# Substitutions in a minibinder against a DUF2147 domain-containing protein

The starting design was a 74-residue helical minibinder that lay with its third helix across strands and loops of the target, a DUF2147 domain-containing protein from Cytophagales. Every structure and binding outcome described here was computed, not measured.

Target sequence: MLLLICSLFTYSLSPPAPQDIVGTWVNSEQNAHIEIYRDGDTYAGKIVWLKEPTNDQGEPWRDRNNPDESLQGRTIMGMPVLTGLRYDDGEYVDGTLYSAKQGGYADCDAELKSPDELELSISYSWLFSTTRTWTRL

Starting design: DDEEAEEILEEFAKLMAELVENGASPEALKEAFTEFFASLSISQQDKTAFQLGAILEAAIEEVEERERRERGGQ

This is the structural model for those sequences.
């Protein structure tokens, strides 16, 4: 009953506080958990769980596709995937999302649609962007 | 896996090449991309977004370069 009423009034509530993004989130594919934390004046996120943590040989997955050769040896478990999200008037802007599958960095903004729903706007090129929704664990 | 991503990228590259050969505008290339990308699952999109974007950019640049040559090379 309360959920049916609140959808129209969420726009009139106070914007989230800077710290409200902090916590552990499930990505859209539900194959990773990302811990978002305060990193100086911005927010960052690191992988803390993987549905498939090891390859066929029982070894941790490594970031072999990274464009920076010095990072290619790091494990995917524990690596940063969000960096530089800056709180700005109720939104988190100017961040970067890293995809280990593609070995690529995209521009990323984020907005809390509710206390437990984080919407990411991901810009893969100047020509297009898309959205993904993460849910709080 | 990598094979599925490779197939998607190859299919899109072929589509872009055909459209460029047939004289498609940059706007038509973008429209075809939008339809192609929307047909993919989230997992497929997440495996290919950067490279699909790069293929689109290359196709648009090829068309724009051809148009520049046709205007200036006559």
């Amino acid at each position: 009953m309360l959920l049916l009423i609140c959808s129209l009034f969420t726009y009139s509530l106070s914007p989230p506080a800077p710290q409200d993004i902090v916590g552990t989130w499930v990505n859209s594919e539900q194959n990773a958990h990302i811990e978002i934390y305060r990193d100086g004046d911005t927010y960052a996120g690191k992988i803390v769980w993987l549905k498939e943590p090891t390859n066929d040989q029982g070894e941790p997955w490594r970031d072999r596709n990274n464009p920076d050769e010095s990072l290619q040896g790091r494990t995917i478990m524990g690596m940063p995937v969000l960096t530089g999200l800056r709180y700005d008037d109720g939104e988190y802007v100017d961040g970067t999302l890293y995809s280990a599958k593609q070995g690529g960095y995209a521009d990323c903004d984020a907005e809390l649609k509710s206390p437990d729903e984080l919407e990411l706007s991901i810009s893969y090129s100047w020509l297009f962007s898309t959205t993904r929704t993460w849910t709080r664990l | 896996d990598d094979e599925e991503a490779e197939e998607i990228l190859e299919e899109f590259a072929k589509l872009m090449a055909e459209l460029v050969e047939n004289g498609a505008s940059p706007e038509a290339l973008k429209e075809a991309f939008t339809e192609f990308f929307a047909s993919l699952s989230i997992s497929q999109q997440d495996k290919t977004a950067f490279q699909l974007g790069a293929i689109l950019e290359a196709a648009i640049e090829e068309v724009e370069e051809r148009e520049r040559r046709e205007r200036g090379g006559q």

At one end of the interface, binder residues Ile42, Gln45 and Asp46 gathered around the target's Arg132. In the middle, the binder's Ala49 and Phe50 lay against target Gln102 and Tyr124. Further along, binder Leu56, Glu57 and Ile60 met target Leu127, while Phe33 and Phe37, on the binder's second helix, covered target Phe128.

Each design was made from the best one so far, called the reference. All substitutions were in the binder.

## Ile42 to Glu, Phe50 to Leu

Per the model, Ile42 to Glu with Phe50 to Leu probably boosted affinity for the target. Ile42 had only rested against target Arg132. Glu42 added a salt bridge to it and a hydrogen bond to target Ser28, plausibly offsetting the like charge of nearby Glu29. The smaller Leu50 kept the target's Gln102, Gly104 and Tyr124 but gave up Tyr105 and Ala106. Elsewhere, binder Glu57 gained a hydrogen bond to target Trp126. Neither substitution could be credited alone, and both entered the reference.

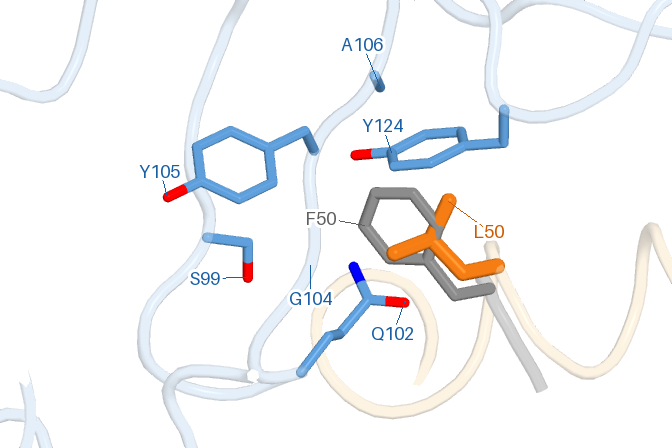
Phe50 to Leu, with the old side chain in gray, the new one in orange and target residues including Gln102, Gly104 and Tyr124 in blue. In every panel, a dashed line is a polar contact in that particular model; the discussion ignores those that don't recur across predictions.

## Phe37 to Trp, Ile60 to Val

The variant with Phe37 to Trp and Ile60 to Val was predicted to be a better binder than the reference. Trp37 still lay on target Phe128, and its larger ring also reached Thr130. Val60 retained the contact Ile60 had made with target Leu127. The broader aromatic surface was a plausible source of the gain, though it was not tested alone. Both were carried forward.

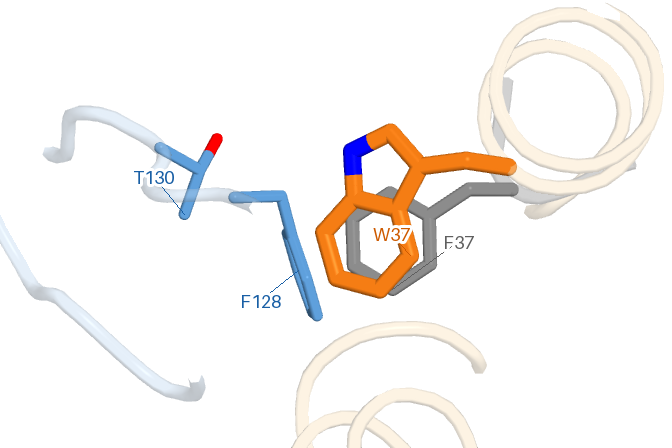
Phe37 to Trp, with target Phe128 and Thr130.

## Trp37 to Phe, Ser43 to Asp, Leu50 to Phe, Val60 to Ile

With Trp37 to Phe, Ser43 to Asp, Leu50 to Phe and Val60 to Ile, the binder was expected to grip far more loosely than the reference. Phe37 lost target Thr130, Phe50 regained Tyr105 and Ala106, and Ile60 stayed on Leu127. Ser43 had only brushed target Glu29, whereas Asp43 brought a like charge near it while pairing with Lys101. That repulsion and the three reversions could each have contributed. The reference stood.

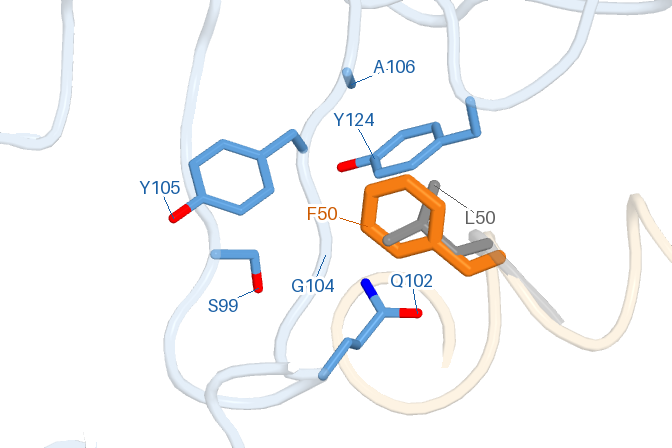
Leu50 to Phe, with target Gln102, Gly104, Tyr105, Ala106 and Tyr124.

## Asp1 to Ser, Trp37 to Phe, Lys47 to Arg, Leu50 to Phe

The modelled interaction lost much of its strength with Asp1 to Ser, Trp37 to Phe, Lys47 to Arg and Leu50 to Phe. Position 1 had no lasting target contact either way. Lys47 had grazed target Gln102, and Arg47 leaned on Lys101 instead. Phe37 and Phe50 behaved as in the previous design and were the substitutions the two shared, suggesting that at least one was costly despite Phe50's wider footprint. Nothing was kept.

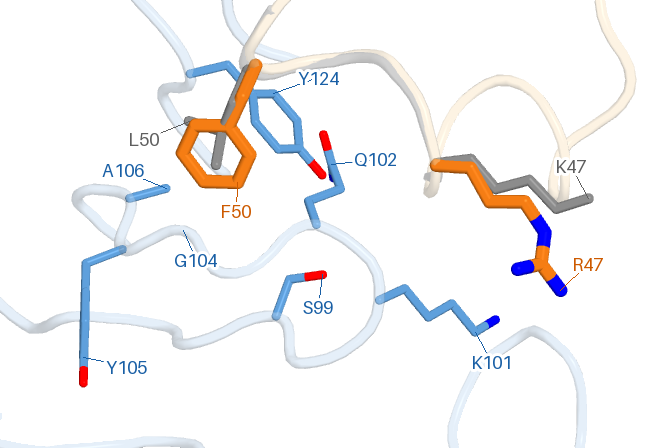
Leu50 to Phe and Lys47 to Arg, with target Lys101, Gln102 and Tyr124.

## Phe33 to Tyr, Leu50 to Ile

According to the model, Phe33 to Tyr with Leu50 to Ile probably lowered affinity sharply. Tyr33 remained on target Phe128, and Ile50 touched the same residues as Leu50, so the contacts did not explain the drop. An added hydroxyl or a branch nearer the backbone may have fitted poorly. The reference was unchanged.

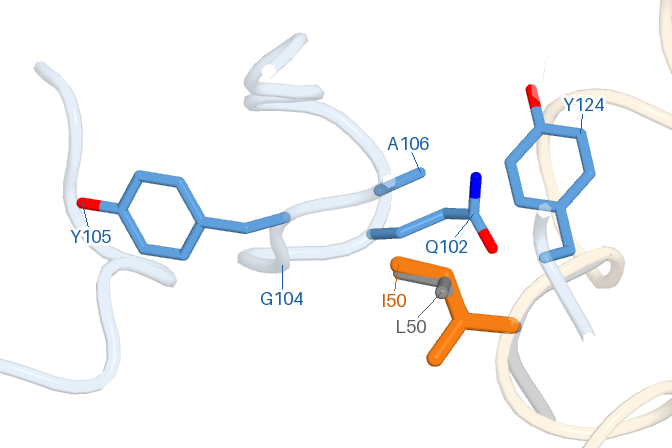
Leu50 to Ile, with target Gln102, Gly104 and Tyr124.

## Asp46 to Asn, Glu57 to Tyr

The Asp46 to Asn and Glu57 to Tyr variant was a worse predicted binder than the reference. Neutral Asn46 hydrogen-bonded to target Glu29 and Arg132, relieving a like-charge approach but sacrificing the salt bridge. Tyr57 lay on target Trp126 and Leu127 without Glu57's hydrogen bonds to Trp126. Either acid may have been worth more than its replacement, and both were retained.

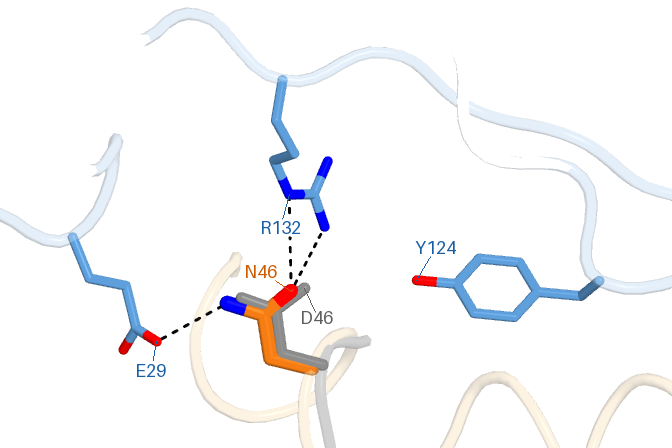
Asp46 to Asn, with target Glu29, Tyr124 and Arg132.

## Glu42 to Leu, Lys47 to Gln

Once Glu42 became Leu and Lys47 became Gln, the computed grip was looser than the reference's. Leu42 sat against target Ser28, Glu29 and Arg132 but could form neither Glu42's hydrogen bond nor its salt bridge. Gln47, like the lysine, hardly met the target. The lost polar bonds were the likelier cause, and the design was set aside.

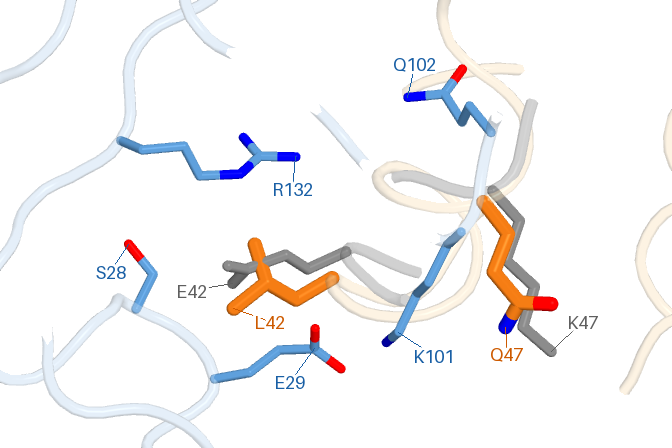
Glu42 to Leu and Lys47 to Gln, with target Ser28, Glu29, Lys101 and Arg132.

## Phe33 to Ile, Ser43 to Asp

With Phe33 to Ile and Ser43 to Asp, the predicted interaction was much weaker than the reference's. Ile33 still touched target Phe128, though without an aromatic ring. Asp43 again paired with target Lys101 while approaching Glu29. Both designs carrying it fared badly, hinting that this acidic neighborhood disfavored another carboxylate, but it was never tried alone. Neither substitution was adopted.

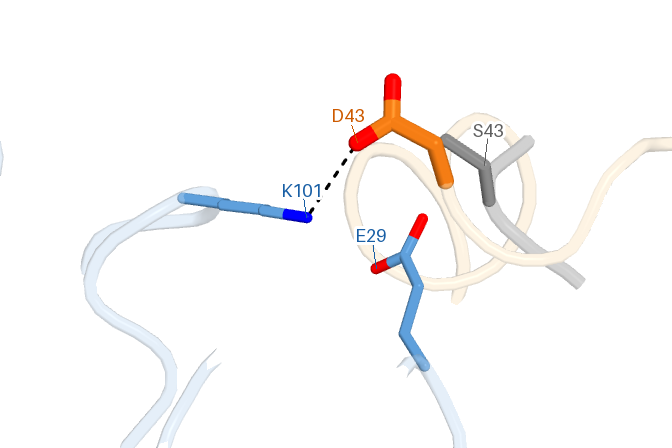
Ser43 to Asp, with target Glu29 and Lys101.

## Glu42 to Thr, Ala49 to Tyr, Leu50 to Tyr, Val60 to Trp

Per the model, Glu42 to Thr, Ala49 to Tyr, Leu50 to Tyr and Val60 to Trp probably cut affinity severely. No reliable placement of the binder emerged, so new contacts could not be read. Threonine removed the charge facing target Arg132, and the large rings may have crowded places where compact side chains had met Tyr124 and Leu127. The reference stayed.

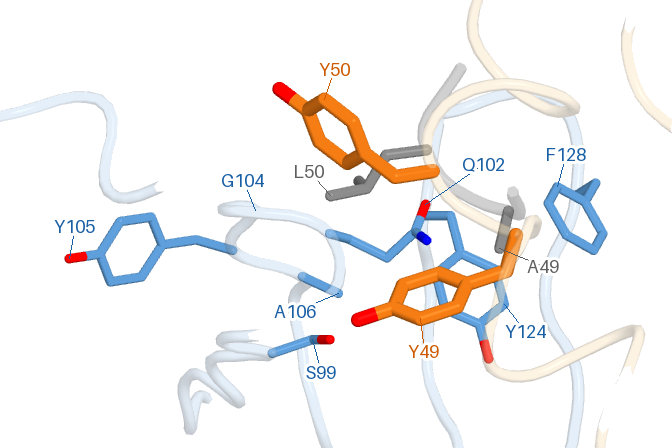
Ala49 to Tyr and Leu50 to Tyr, with target Gln102, Tyr124 and Phe128.

## Glu42 to Ser, Gln45 to Arg, Asp46 to Thr, Gln51 to Met

The variant combining Glu42 to Ser, Gln45 to Arg, Asp46 to Thr and Gln51 to Met was modelled as a far worse binder. Its position on the target was uncertain. Both acids that had paired with target Arg132 were gone, and its hydrogen-bond partner Gln45 had become a potentially repulsive positive charge. Gln51 had only skimmed target Gln102. The design was dropped.

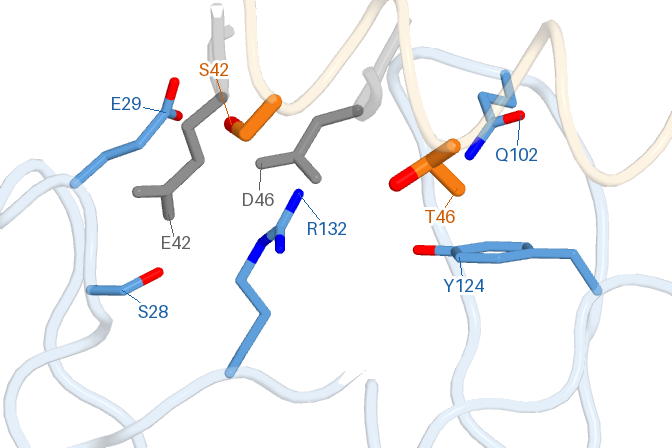
Asp46 to Thr and Glu42 to Ser, overlaid on the reference pose, with target Ser28, Glu29 and Arg132.

## Asp46 to Ala, Gln51 to Glu

After Asp46 to Ala and Gln51 to Glu, the binder was expected to hold the target much more loosely. Ala46 kept the backbone hydrogen bond with target Gln102 but lost the salt bridge to Arg132, while position 51 remained marginal. Binder Glu42 and Glu57 also shed contacts, suggesting that Asp46 had helped seat the whole helix. The reference was retained.

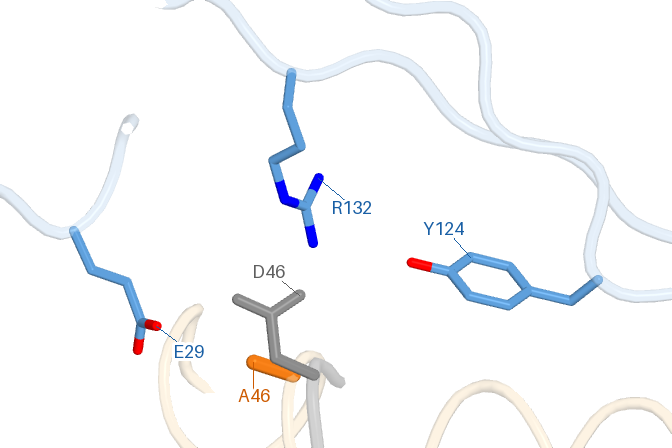
Asp46 to Ala, with target Glu29, Tyr124 and Arg132.

## Phe33 to Met, Gln45 to Leu, Leu56 to Met, Glu57 to Ile

The computed interaction weakened greatly with Phe33 to Met, Gln45 to Leu, Leu56 to Met and Glu57 to Ile. The methionines spread further over the target, Met33 adding Leu127 and Met56 spanning Ser125 to Phe128. However, Leu45 lost the hydrogen bond to target Arg132, and Ile57 lost those to Trp126. Extra nonpolar contact apparently did not compensate, and none of these changes was kept.

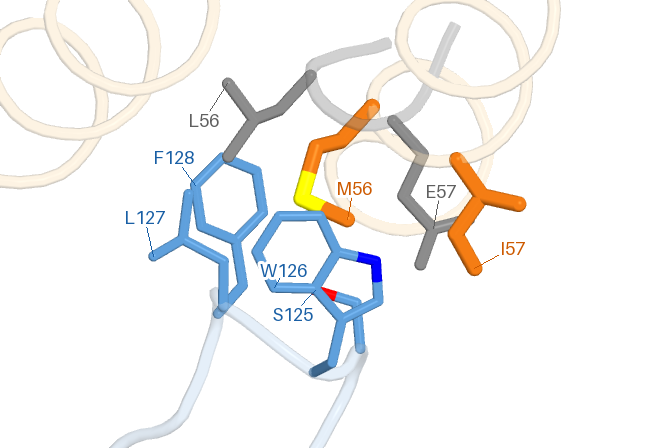
Glu57 to Ile and Leu56 to Met, with target Ser125, Trp126, Leu127 and Phe128.

## Trp37 to Gln, Leu50 to Tyr

By the model's estimate, Trp37 to Gln with Leu50 to Tyr probably reduced affinity steeply. No dependable bound arrangement was found. Glutamine removed the aromatic cover from target Phe128 and Thr130, and tyrosine may have been too bulky for Leu50's place beside Gly104 and Tyr124. The reference remained.

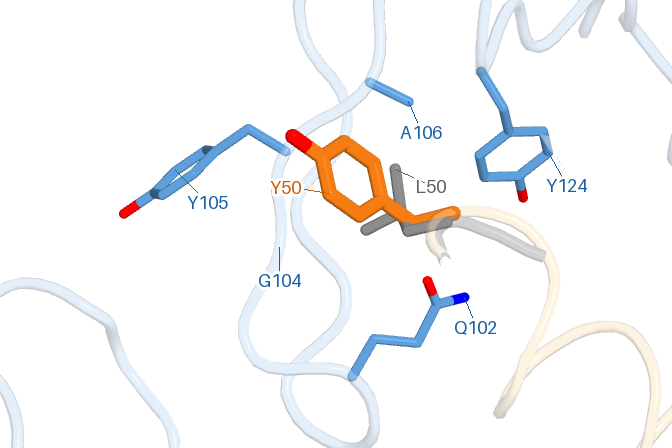
Leu50 to Tyr, with target Gln102, Gly104 and Tyr124.

## Asp46 to Gln, Leu50 to Thr

The Asp46 to Gln and Leu50 to Thr variant was predicted to bind far worse than the reference. The model could not settle on its placement. Glutamine lacked the charge that had paired with target Arg132, and small, polar threonine probably could not reproduce leucine's packing against Tyr124. Both were discarded.

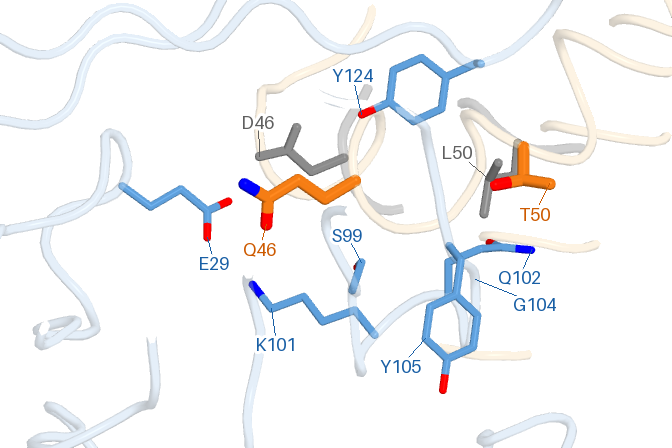
Asp46 to Gln and Leu50 to Thr, with target Glu29, Gln102 and Tyr124.

## Lys30 to Glu, Glu57 to Ala

With Lys30 to Glu and Glu57 to Ala, the expected grip was far looser. Position 30 only grazed target Leu127 before and after. Glu57 had lain along target Ser125, Trp126 and Leu127 and hydrogen-bonded to Trp126, whereas Ala57 scarcely reached that stretch. This loss was the more direct explanation, although the charge reversal at 30 may also have mattered. The reference held.

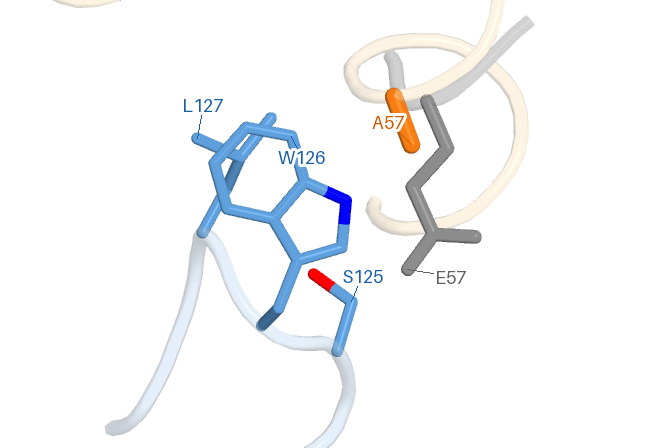
Glu57 to Ala, with target Ser125, Trp126 and Leu127.

## Lys30 to Val, Asp46 to Glu, Ala49 to Tyr, Glu57 to Met

The predicted interaction lost considerable strength with Lys30 to Val, Asp46 to Glu, Ala49 to Tyr and Glu57 to Met. The resulting complex was too uncertain to read. Position 30 had been peripheral, but Glu46 lengthened a partner of target Arg132, Tyr49 added bulk near Tyr124, and Met57 lacked the carboxylate that had engaged Trp126. Nothing was carried forward.

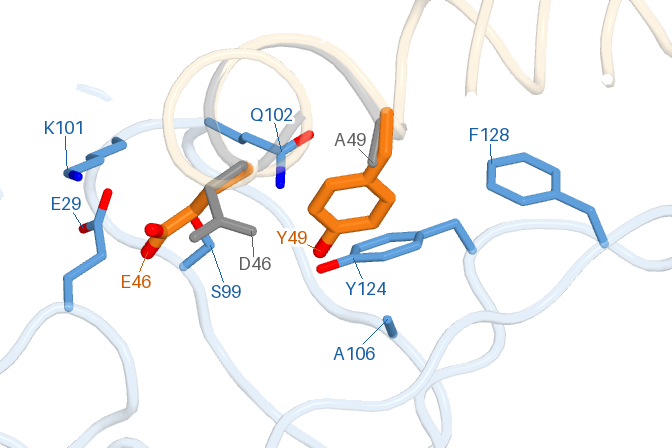
Ala49 to Tyr and Asp46 to Glu, overlaid on the reference pose, with target Glu29, Gln102 and Tyr124.

## Ser25 to Thr, Leu29 to Val, Thr34 to Asp, Lys47 to Arg

Per the model, Ser25 to Thr, Leu29 to Val, Thr34 to Asp and Lys47 to Arg probably raised affinity. Positions 25, 29 and 34 had no lasting target contact before or after. Arg47 lay against target Lys101, where Lys47 had merely brushed Gln102, and binder Glu57 lost a hydrogen bond to Trp126. The contacts offered no clear explanation, especially as Arg47 had also appeared in a much weaker predicted binder. This design became the reference.

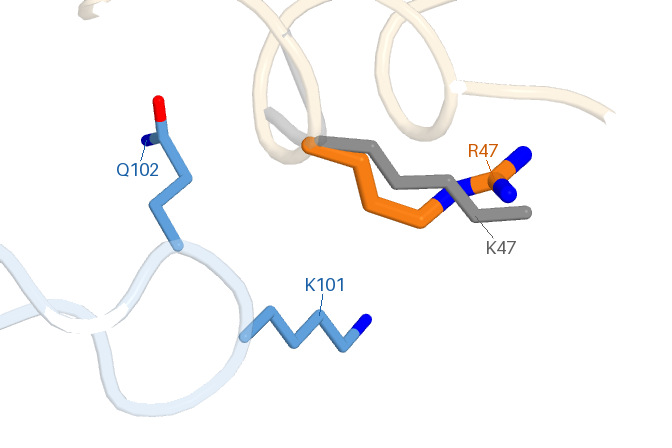
Lys47 to Arg, with target Lys101 and Gln102.

## Gln45 to Glu, Asp46 to Glu, Arg47 to Glu, Gly53 to Gln

The variant with Gln45, Asp46 and Arg47 each changed to Glu and Gly53 to Gln was a far worse predicted binder. It had no trustworthy position on the target. The run of glutamates may have been repelled by target Glu29, and Gln53 put a side chain where glycine had just skirted Ser125 and Phe128. The reference was kept.

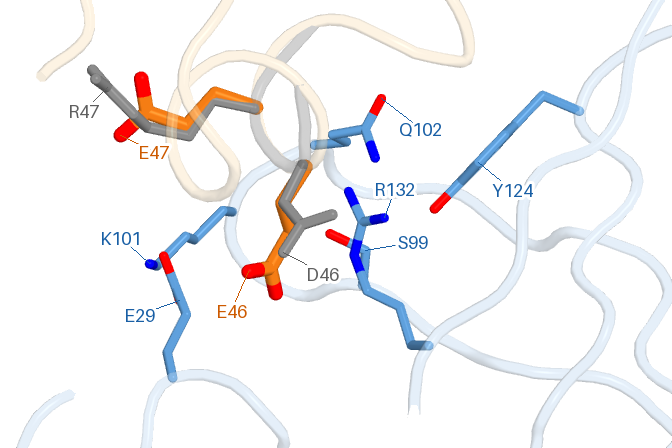
Asp46 to Glu and Arg47 to Glu, overlaid on the reference pose, with target Glu29, Lys101 and Arg132.

## The resulting design and the target's preferences

The best design carried Thr25, Val29, Asp34, Trp37, Glu42, Arg47, Leu50 and Val60. It was predicted to bind far better than the starting design, with a confidently modelled interface.

Final sequence: DDEEAEEILEEFAKLMAELVENGATPEAVKEAFDEFWASLSESQQDRTALQLGAILEAAVEEVEERERRERGGQ

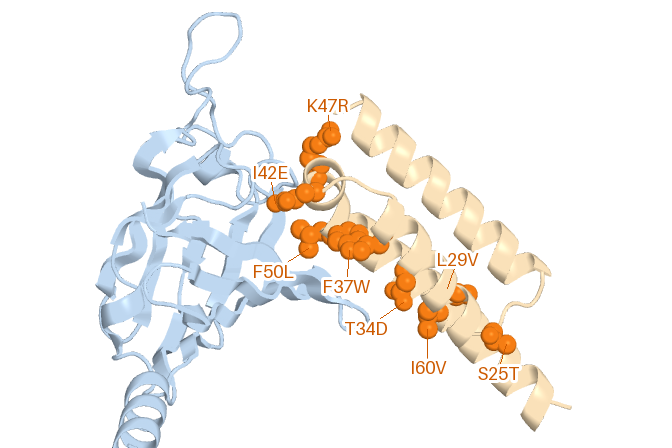
The whole final complex, with the target in pale blue, the binder in pale orange and side chains that differ from the start as orange spheres.

Because substitutions always came in groups, single-position preferences were inferences. Around target Arg132, the predictions favored Glu42 and Asp46 for salt bridges and Gln45 for a hydrogen bond, with small, neutral Ser43 beside target Glu29. Against target Gln102 and Tyr124, they favored compact Ala49 and Leu50. Target Phe128 appeared to suit aromatic Phe33 and Trp37, while the stretch from Ser125 to Leu127 suited a hydrogen-bonding Glu57 alongside aliphatic Leu56 and Val60.

The predictions disfavored designs that replaced the acids at 42, 46 or 57, added negative charge near target Glu29, put large rings at 49 or 50, or traded hydrogen bonds for broader nonpolar contact.